Reading an arginine-rich surface: mutations in a three-helix minibinder

The surface this binder covers is crowded with arginines: one face of a helix, with a nearby strand and loop alongside. It belongs to a DUF2188 domain-containing protein from Amycolatopsis. Every structure and every outcome below is computed, not measured.

Target sequence: MAEGDVHTYYEDGLWKNRVEGGRRASNTSPRRVDAVLAGRQIARKRRVGHFVHTPEGEVETERDFRPRRTER
Starting binder: EEEEENELDEEDIEEIRQIFRLALSEGISGEAAVQKLRVGYASNRAAMRFLRRLRRRIRAAGGRLSIRENMAIFREVAEEWRREQRAAQ

In silico complex, binder last:
Amino acid sequence: MAEGDVHTYYEDGLWKNRVEGGRRASNTSPRRVDAVLAGRQIARKRRVGHFVHTPEGEVETERDFRPRRTER
Amino acid sequence: EEEEENELDEEDIEEIRQIFRLALSEGISGEAAVQKLRVGYASNRAAMRFLRRLRRRIRAAGGRLSIRENMAIFREVAEEWRREQRAAQ
Repeated sequence: MAEGDVHTYYEDGLWKNRVEGGRRASNTSPRRVDAVLAGRQIARKRRVGHFVHTPEGEVETERDFRPRRTER
Repeated sequence: EEEEENELDEEDIEEIRQIFRLALSEGISGEAAVQKLRVGYASNRAAMRFLRRLRRRIRAAGGRLSIRENMAIFREVAEEWRREQRAAQ
């Protein structure tokens, strides 16, 4: 779990997206698919990880859009 | 010339397939699911072309497709796409 990663999760009857470490407002949706799409788009544009959670809170899937970098 | 925005590899096709199936499992029609995917992949021209073809094929099949029927159409479109990519190398 790293700063900037996007999490799609279920809370209070809605699916939400949160950017870790940021202050940006989360997207919310009554449908999981809509929140997953929004979160994936954010993570792809920002080149960060995207974690999709079950309604129970466990991470179900993840995808990492970070470019690989070799250390100096 | 501007480079083609994003190619559509196997990882992208699998991602689209998973999201398409998720939408269907939530009761969303195949056509509506494609529309949602078009919004989500608007910046990827290859994905947009793939999704336009998928929508056309779903529309041609008529209404009231089951999940199984929608996924069969997806598979056919994906197979055609893969063949075209190999042939265009």

On the target, R32, V33, V36, L37, R40 and R44 lie along the helix, and R63 on the strand. In the starting model, the binder's helix 1 sets E11, D12 and E15 in salt bridges with target arginines, while I19, L22 and A23 pack on V33 and L37. E26, further along, hydrogen-bonds to the backbone of R32 and V33. On helix 2, K36 pairs with the target's D34. This design is the first template; a mutant replaces it only if predicted to bind better.

Does E26K, on helix 1, bring about stronger binding than the template's? No, binding is predicted to weaken greatly. In the template, E26 packs on target R32 and V33 and hydrogen-bonds to their backbone. The model finds no reliable placement for K26, so its contacts can't be read. A likely reason is charge: lysine brings a positive group towards R31 and R32. The template is unchanged.

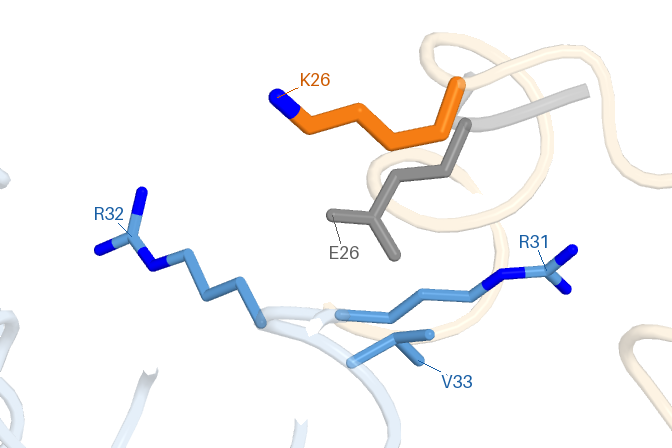
E26K, with the old side chain in gray, the new one in orange and target residues R31, R32 and V33 in blue. Here and below, any dashes link polar atoms that lie close in one sampled model; only those that persist from model to model count as bonds in the text.

Classify the V39A/G40N mutant, changed at two neighbouring positions on helix 2, as affinity-enhancing, affinity-reducing or neutral. Affinity-enhancing, by prediction. V39 and G40 each make only slight contact with target Q41. A39 makes no lasting contact, but N40 packs on L37 and hydrogen-bonds to its backbone. E26 also gains packing on R31, while K36 loses its packing on D34. Asparagine offers a polar side chain that glycine lacks, which may help, though the two mutations aren't separated. Both A39 and N40 enter the template.

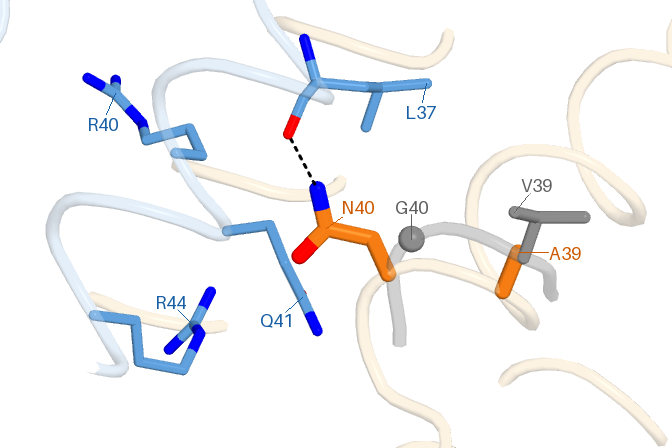
G40N and V39A, with target residues L37, R40, Q41 and R44.

Determine whether Y41F, on helix 2, retains, exceeds or falls short of the template's binding. It is predicted to exceed it. Y41 packs on target R44, and so does F41, so the listed contacts don't explain the gain. The mutation removes only a hydroxyl, which suggests that this polar group isn't needed here. F41 joins the template.

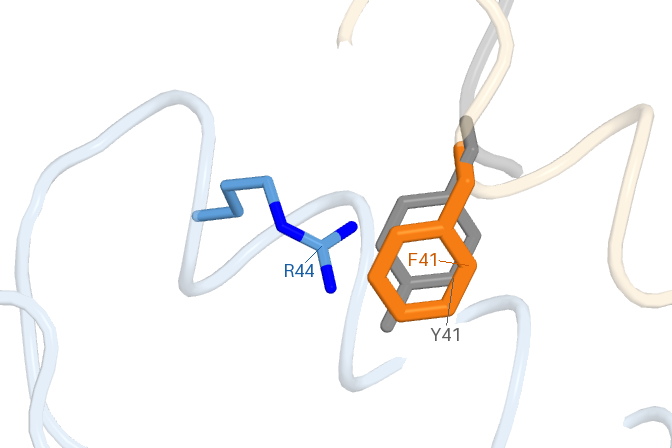
Y41F, with target residue R44.

Thinking about D12F/E26M, two mutations on helix 1. Worth it? Probably not; binding is predicted to fall a long way. D12 forms a salt bridge with target R63, and E26 packs on R31, R32 and V33 while hydrogen-bonding to the backbone of the last two. Neither new side chain gets a dependable position in the model. Both mutations swap an acid for an uncharged side chain beside arginines, a plausible cost, but their shares can't be told apart. The template stands.

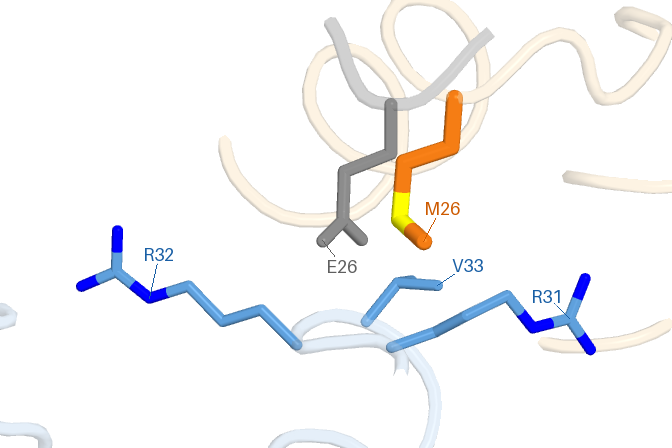
E26M, with target residues R31, R32 and V33.

What is the best estimate for I19T/A23G, also on helix 1: does it strengthen, weaken or preserve binding? It preserves it, by this prediction. I19 packs on target V36 and L37, and T19 keeps only L37. A23 packs on V33, where G23 has little more than a touch. The trimmed contacts apparently matter little to the prediction, or the two effects offset each other; the pair can't say which. With no gain, neither mutation is kept.

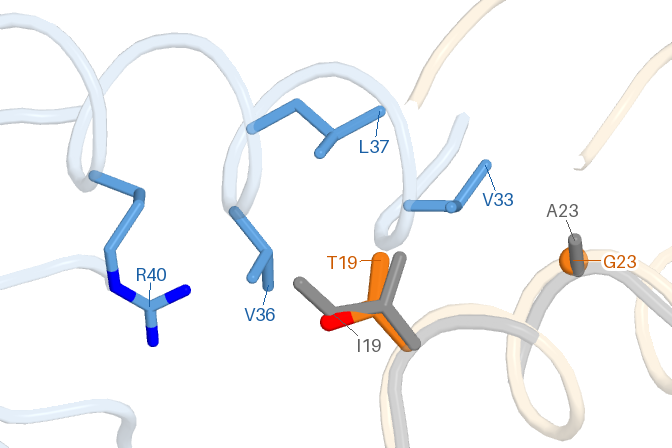
I19T and A23G, with target residues V33, V36, L37 and R40.

Is it correct to say that E26D outperforms the template in binding the target? Incorrect; it is predicted to underperform. D26 keeps its packing on target V33 and a hydrogen bond to that residue's backbone, but loses the packing on R31 and R32 and the bond to the backbone of R32. Aspartate has the same charge as glutamate on a shorter side chain, so reach seems to matter as well as charge. E26 remains.

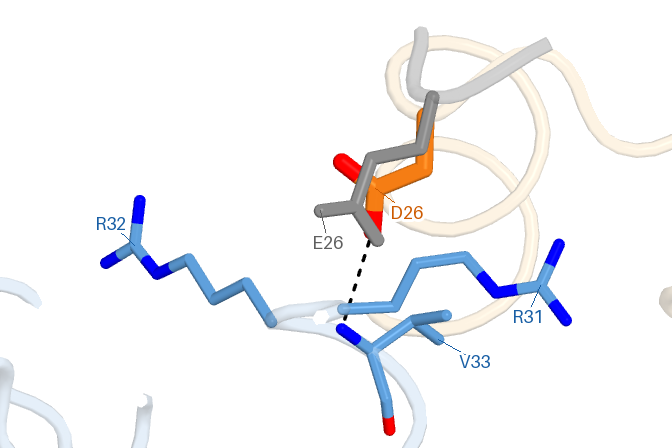
E26D, with target residues R31, R32 and V33.

Does A23L, on helix 1, bind more strongly than the template? No, a large loss is predicted. A23 packs on target V33, and the model offers no trustworthy position for L23. Leucine is much bulkier than alanine, so a lack of room is the likely trouble. A23 is retained.

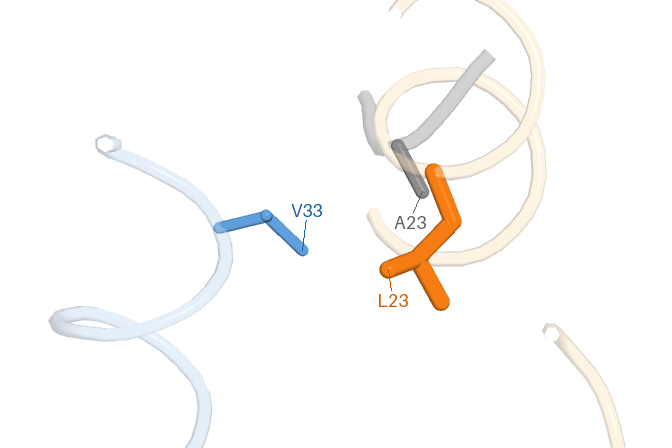
A23L, with target residue V33.

Classify E26G as affinity-enhancing, affinity-reducing or neutral. Affinity-reducing, and strongly so in the prediction. Glycine has no side chain to replace E26's packing on target R31, R32 and V33 or its hydrogen bonds to the backbone of R32 and V33. Its placement is too uncertain to describe, but the missing acid is a reasonable explanation. The template keeps E26.

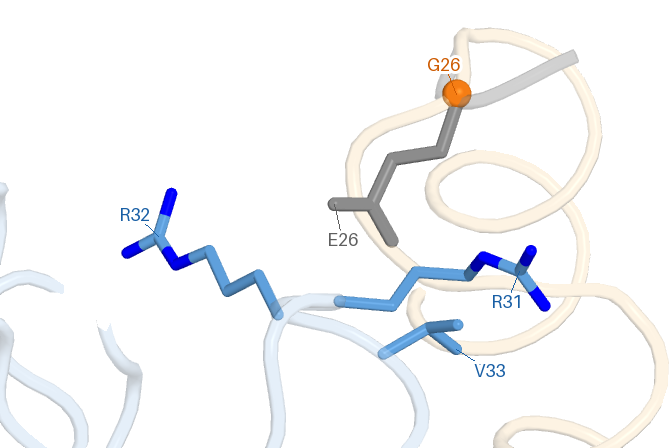
E26G, laid onto the earlier design's pose, with target residues R31, R32 and V33.

Does K36F, on helix 2, retain, exceed or fall short of the template's binding? It falls far short, by prediction. K36 forms a salt bridge with target D34 and packs on L37, despite lying close to the like-charged R31. F36 has no clear modelled position. Phenylalanine can't pair with an acid, which probably accounts for part of the loss. K36 stays.

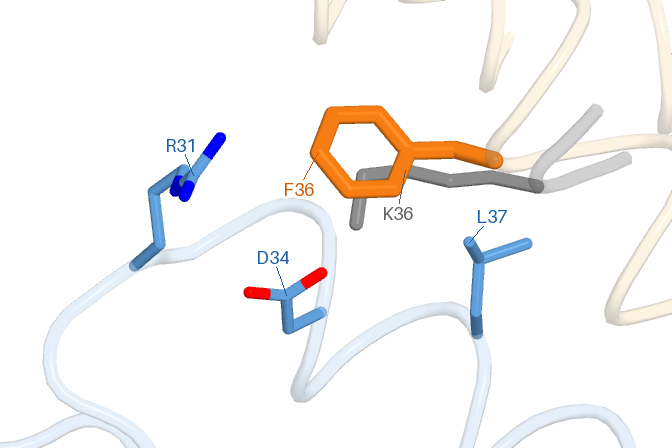
K36F, with target residues R31, D34 and L37.

Thinking about K36S at that same helix 2 position. Worth it? Probably not; binding is predicted to fall, though not drastically. The salt bridge with target D34 disappears, S36 only grazes L37, and E26 loses its packing on R31. Serine is small and uncharged, so it replaces neither the reach nor the charge of lysine. The template doesn't change.

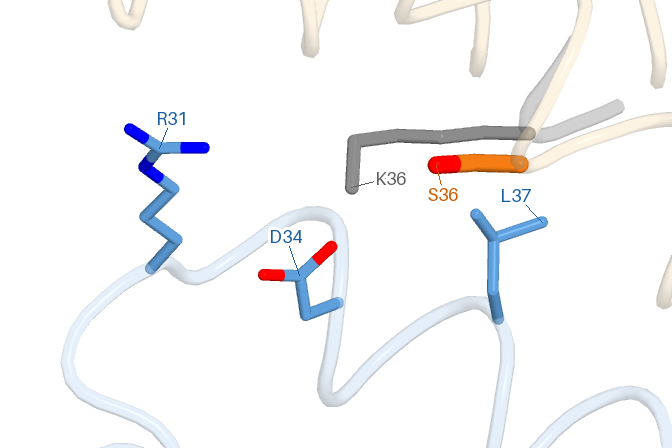
K36S, with target residues R31, D34 and L37.

Does Q18R, on helix 1, strengthen, weaken or preserve binding? It strengthens it, by this estimate, and by a large margin. Q18 makes slight contact with target T61, and R18 packs on it. Around it, E15 adds packing on R63 but gives up its salt bridge with R44. N40 trades a hydrogen bond to R44 for one to R40, and its backbone makes another to R40. F41 no longer packs on R44. Arginine is longer than glutamine and charged, which may help it cover T61, but these contacts don't fully explain so large a gain. R18 becomes part of the template.

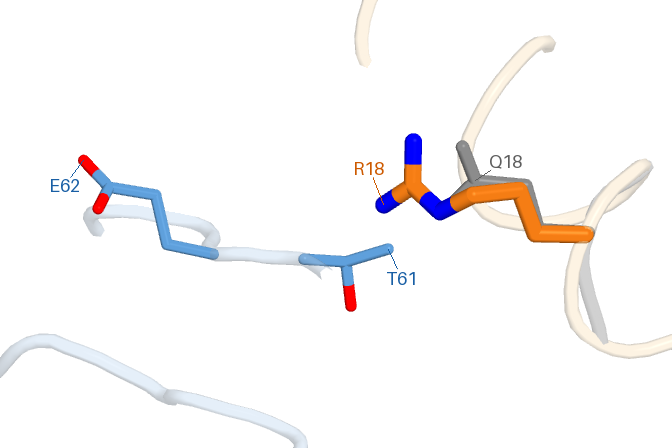
Q18R, with target residues T61 and E62.

Is it correct to say that E15Y, on helix 1, outperforms the template? Incorrect; it is predicted to underperform badly. E15 packs on target R40 and R63 and forms salt bridges with both. Y15 keeps only the packing on R40. Elsewhere L22 loses V36 and K36 loses L37, while N40 gains packing on Q41. Tyrosine has no negative charge to offer two arginines, the likeliest reason for the drop. E15 is kept.

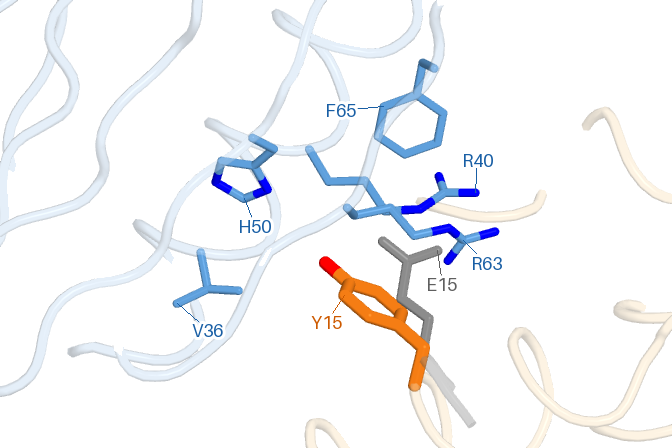
E15Y, with target residues V36, R40, H50, R63 and F65.

Does N40R, on helix 2, bring about stronger binding? No, binding is expected to weaken. N40 packs on target L37, hydrogen-bonds to its backbone and to R40, and makes a further bond to R40 through its own backbone. R40 of the binder still packs on L37, adds packing on A38 and a hydrogen bond to Q41, but loses all the others. K36 also stops packing on L37. The new contacts seem not to repay the lost hydrogen bonds. N40 holds its place.

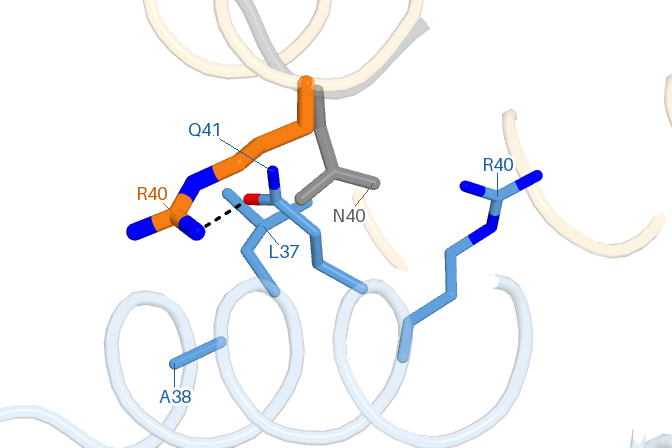
N40R, with target residues L37, A38, R40 and Q41.

Classify the E26D/K36I mutant, with one mutation on each helix, as affinity-enhancing, affinity-reducing or neutral. Affinity-reducing, with a large predicted loss. D26 is left with a faint contact to target R32. I36 packs on V33 but gives up the salt bridge with D34 and the packing on L37. N40 loses both its hydrogen bonds to R40. Isoleucine can't answer the charge of D34, and aspartate is short, but the pair doesn't show which costs more. The template is untouched.

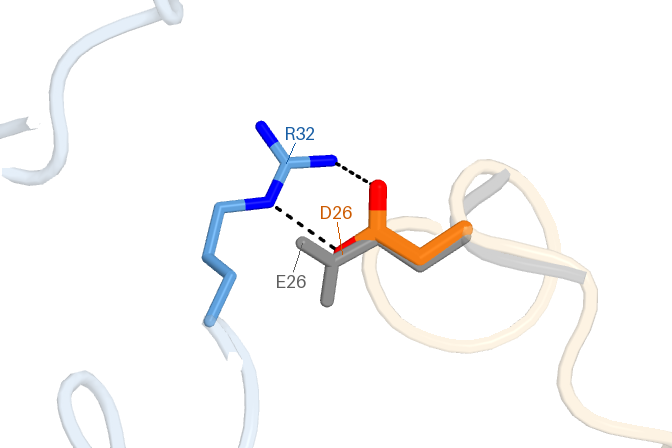
E26D, with the old binder laid onto the new pose and target residue R32.

Determine whether E15D, on helix 1, retains, exceeds or falls short of the template's binding. It is predicted to fall short. D15 keeps the salt bridges with target R40 and R63 and the packing on R40, but not the packing on R63; N40's backbone also loses its hydrogen bond to R40. The charge is preserved, so the shorter side chain is the probable weakness. E15 remains in the template.

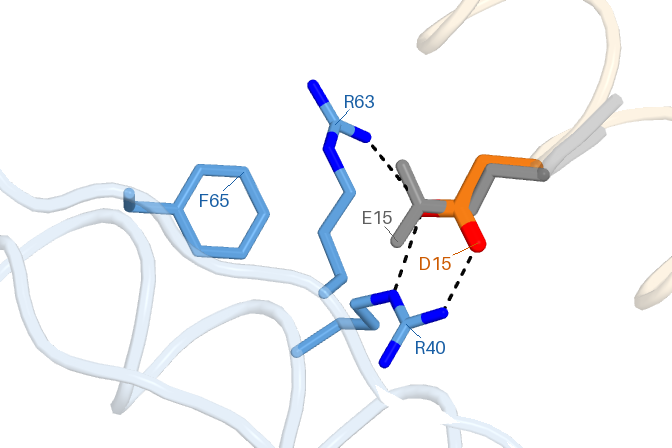
E15D, with target residues R40, R63 and F65.

Thinking about E11I/F41L, one mutation on each helix. Worth it? Probably not; binding is predicted to fall. E11 packs on target R63 and forms a salt bridge with it, whereas I11 has no lasting contact. F41 packs on R40, and L41 hardly meets it. I19 also loses V36, and N40's backbone its hydrogen bond to R40. Losing a negative charge near R63 is a plausible cost, but L41 may contribute too. Neither mutation is adopted.

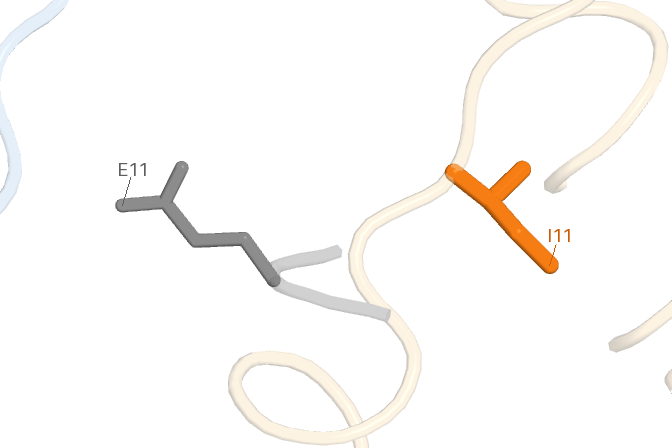
E11I, with the old binder laid onto the new pose; no target residue is close enough to be drawn.

Does N40F, on helix 2, strengthen, weaken or preserve binding? It weakens it greatly, by this estimate. F40 packs on target L37, R40, Q41 and R44, a broader spread than N40 has, but it gives up every side-chain and backbone hydrogen bond made there. R18 loses T61 and I19 loses V36, while K36 shifts its packing from L37 to V33. A nonpolar ring can't replace asparagine's hydrogen bonds, so more packing evidently isn't enough. N40 stays.

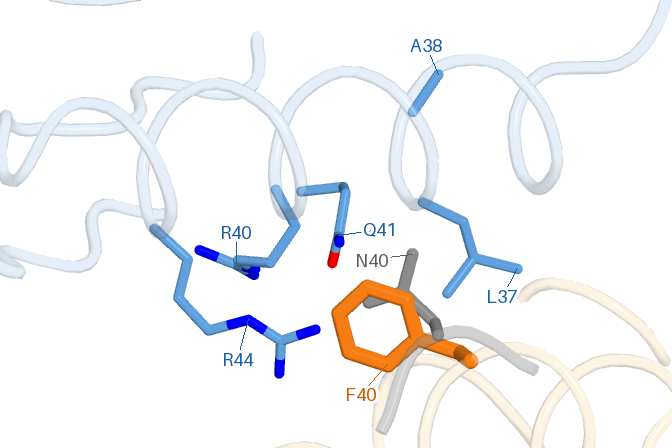
N40F, with target residues L37, A38, R40, Q41 and R44.

Is it correct to say that E3L, in the loop before helix 1, outperforms the template? Incorrect; its predicted performance is on par. E3 forms a salt bridge with target R47, and L3 scarcely meets that residue. Leucine can't make the salt bridge, yet nothing is lost overall, so this pairing appears to count for little. E3 is retained.

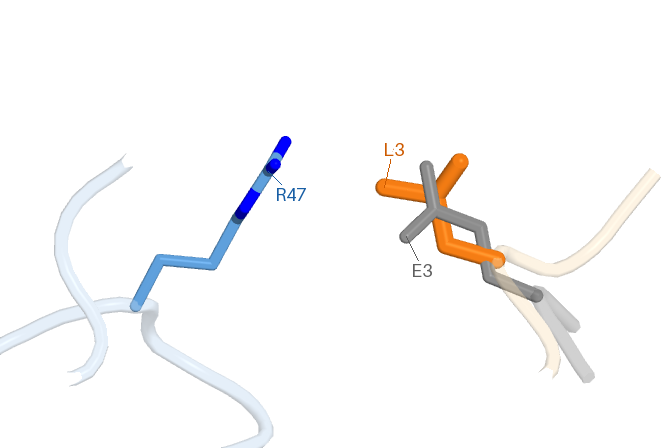
E3L, with target residue R47.

Does R18M, on helix 1, improve on the template? No, a large loss of binding is predicted. R18 packs on target T61; M18 has only weak contacts with V36, R40 and T61. E15 gains a salt bridge with R44, and N40 a hydrogen bond to R44, but N40 loses both its bonds to R40 and I19 loses V36. Methionine is long but uncharged, so length alone doesn't seem to meet the need here. The template keeps R18.

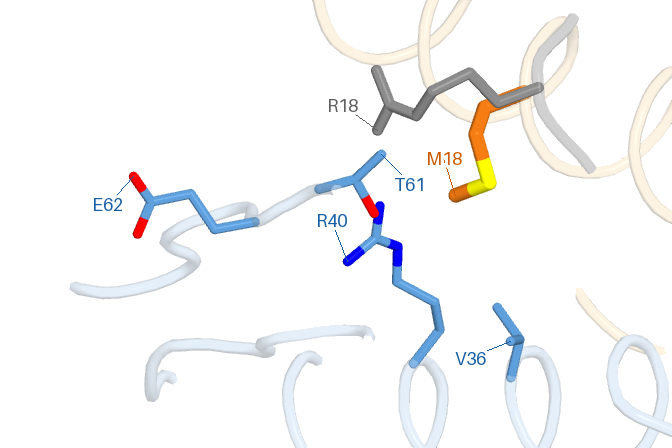
R18M, with target residues V36, R40, T61 and E62.

The best design overall is therefore the template carrying Q18R, V39A, G40N and Y41F, predicted to bind far better than the starting design.

Final binder: EEEEENELDEEDIEEIRRIFRLALSEGISGEAAVQKLRANFASNRAAMRFLRRLRRRIRAAGGRLSIRENMAIFREVAEEWRREQRAAQ

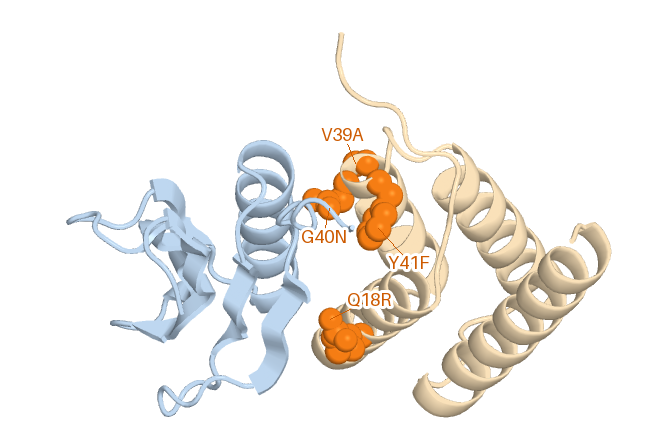
The whole final complex, target in pale blue and binder in pale orange, with the side chains that differ from the start as orange spheres.

What does this target want from a binder? The predictions favor acids facing its arginines. Position 15 wants a glutamate for R40 and R63: aspartate is weaker and tyrosine much worse. Position 26 also wants glutamate, long enough to pack on R31 and R32 and to hydrogen-bond to the backbone of R32 and V33; lysine, aspartate and glycine all lose there. Acids at 11 and 12 pair with R63, but they were replaced only alongside other residues, so their own worth is less certain. The acid at 3 seems dispensable.

The other positions ask for different chemistry. Position 36 favors lysine, to pair with D34. Position 18 favors arginine over both glutamine and methionine, though the contacts only partly show why. Position 40 favors asparagine, whose hydrogen bonds around L37 and R40 are lost with arginine or phenylalanine. At 41, phenylalanine is preferred to tyrosine, and leucine remains unresolved. Position 23, against V33, should stay small: leucine is predicted to be very costly, while glycine was tolerated together with I19T.

What the predictions advise against is placing a positive charge at 26, giving up the charges at 15, 18 or 36, crowding 23, or trading the hydrogen bonds at 40 for bulk.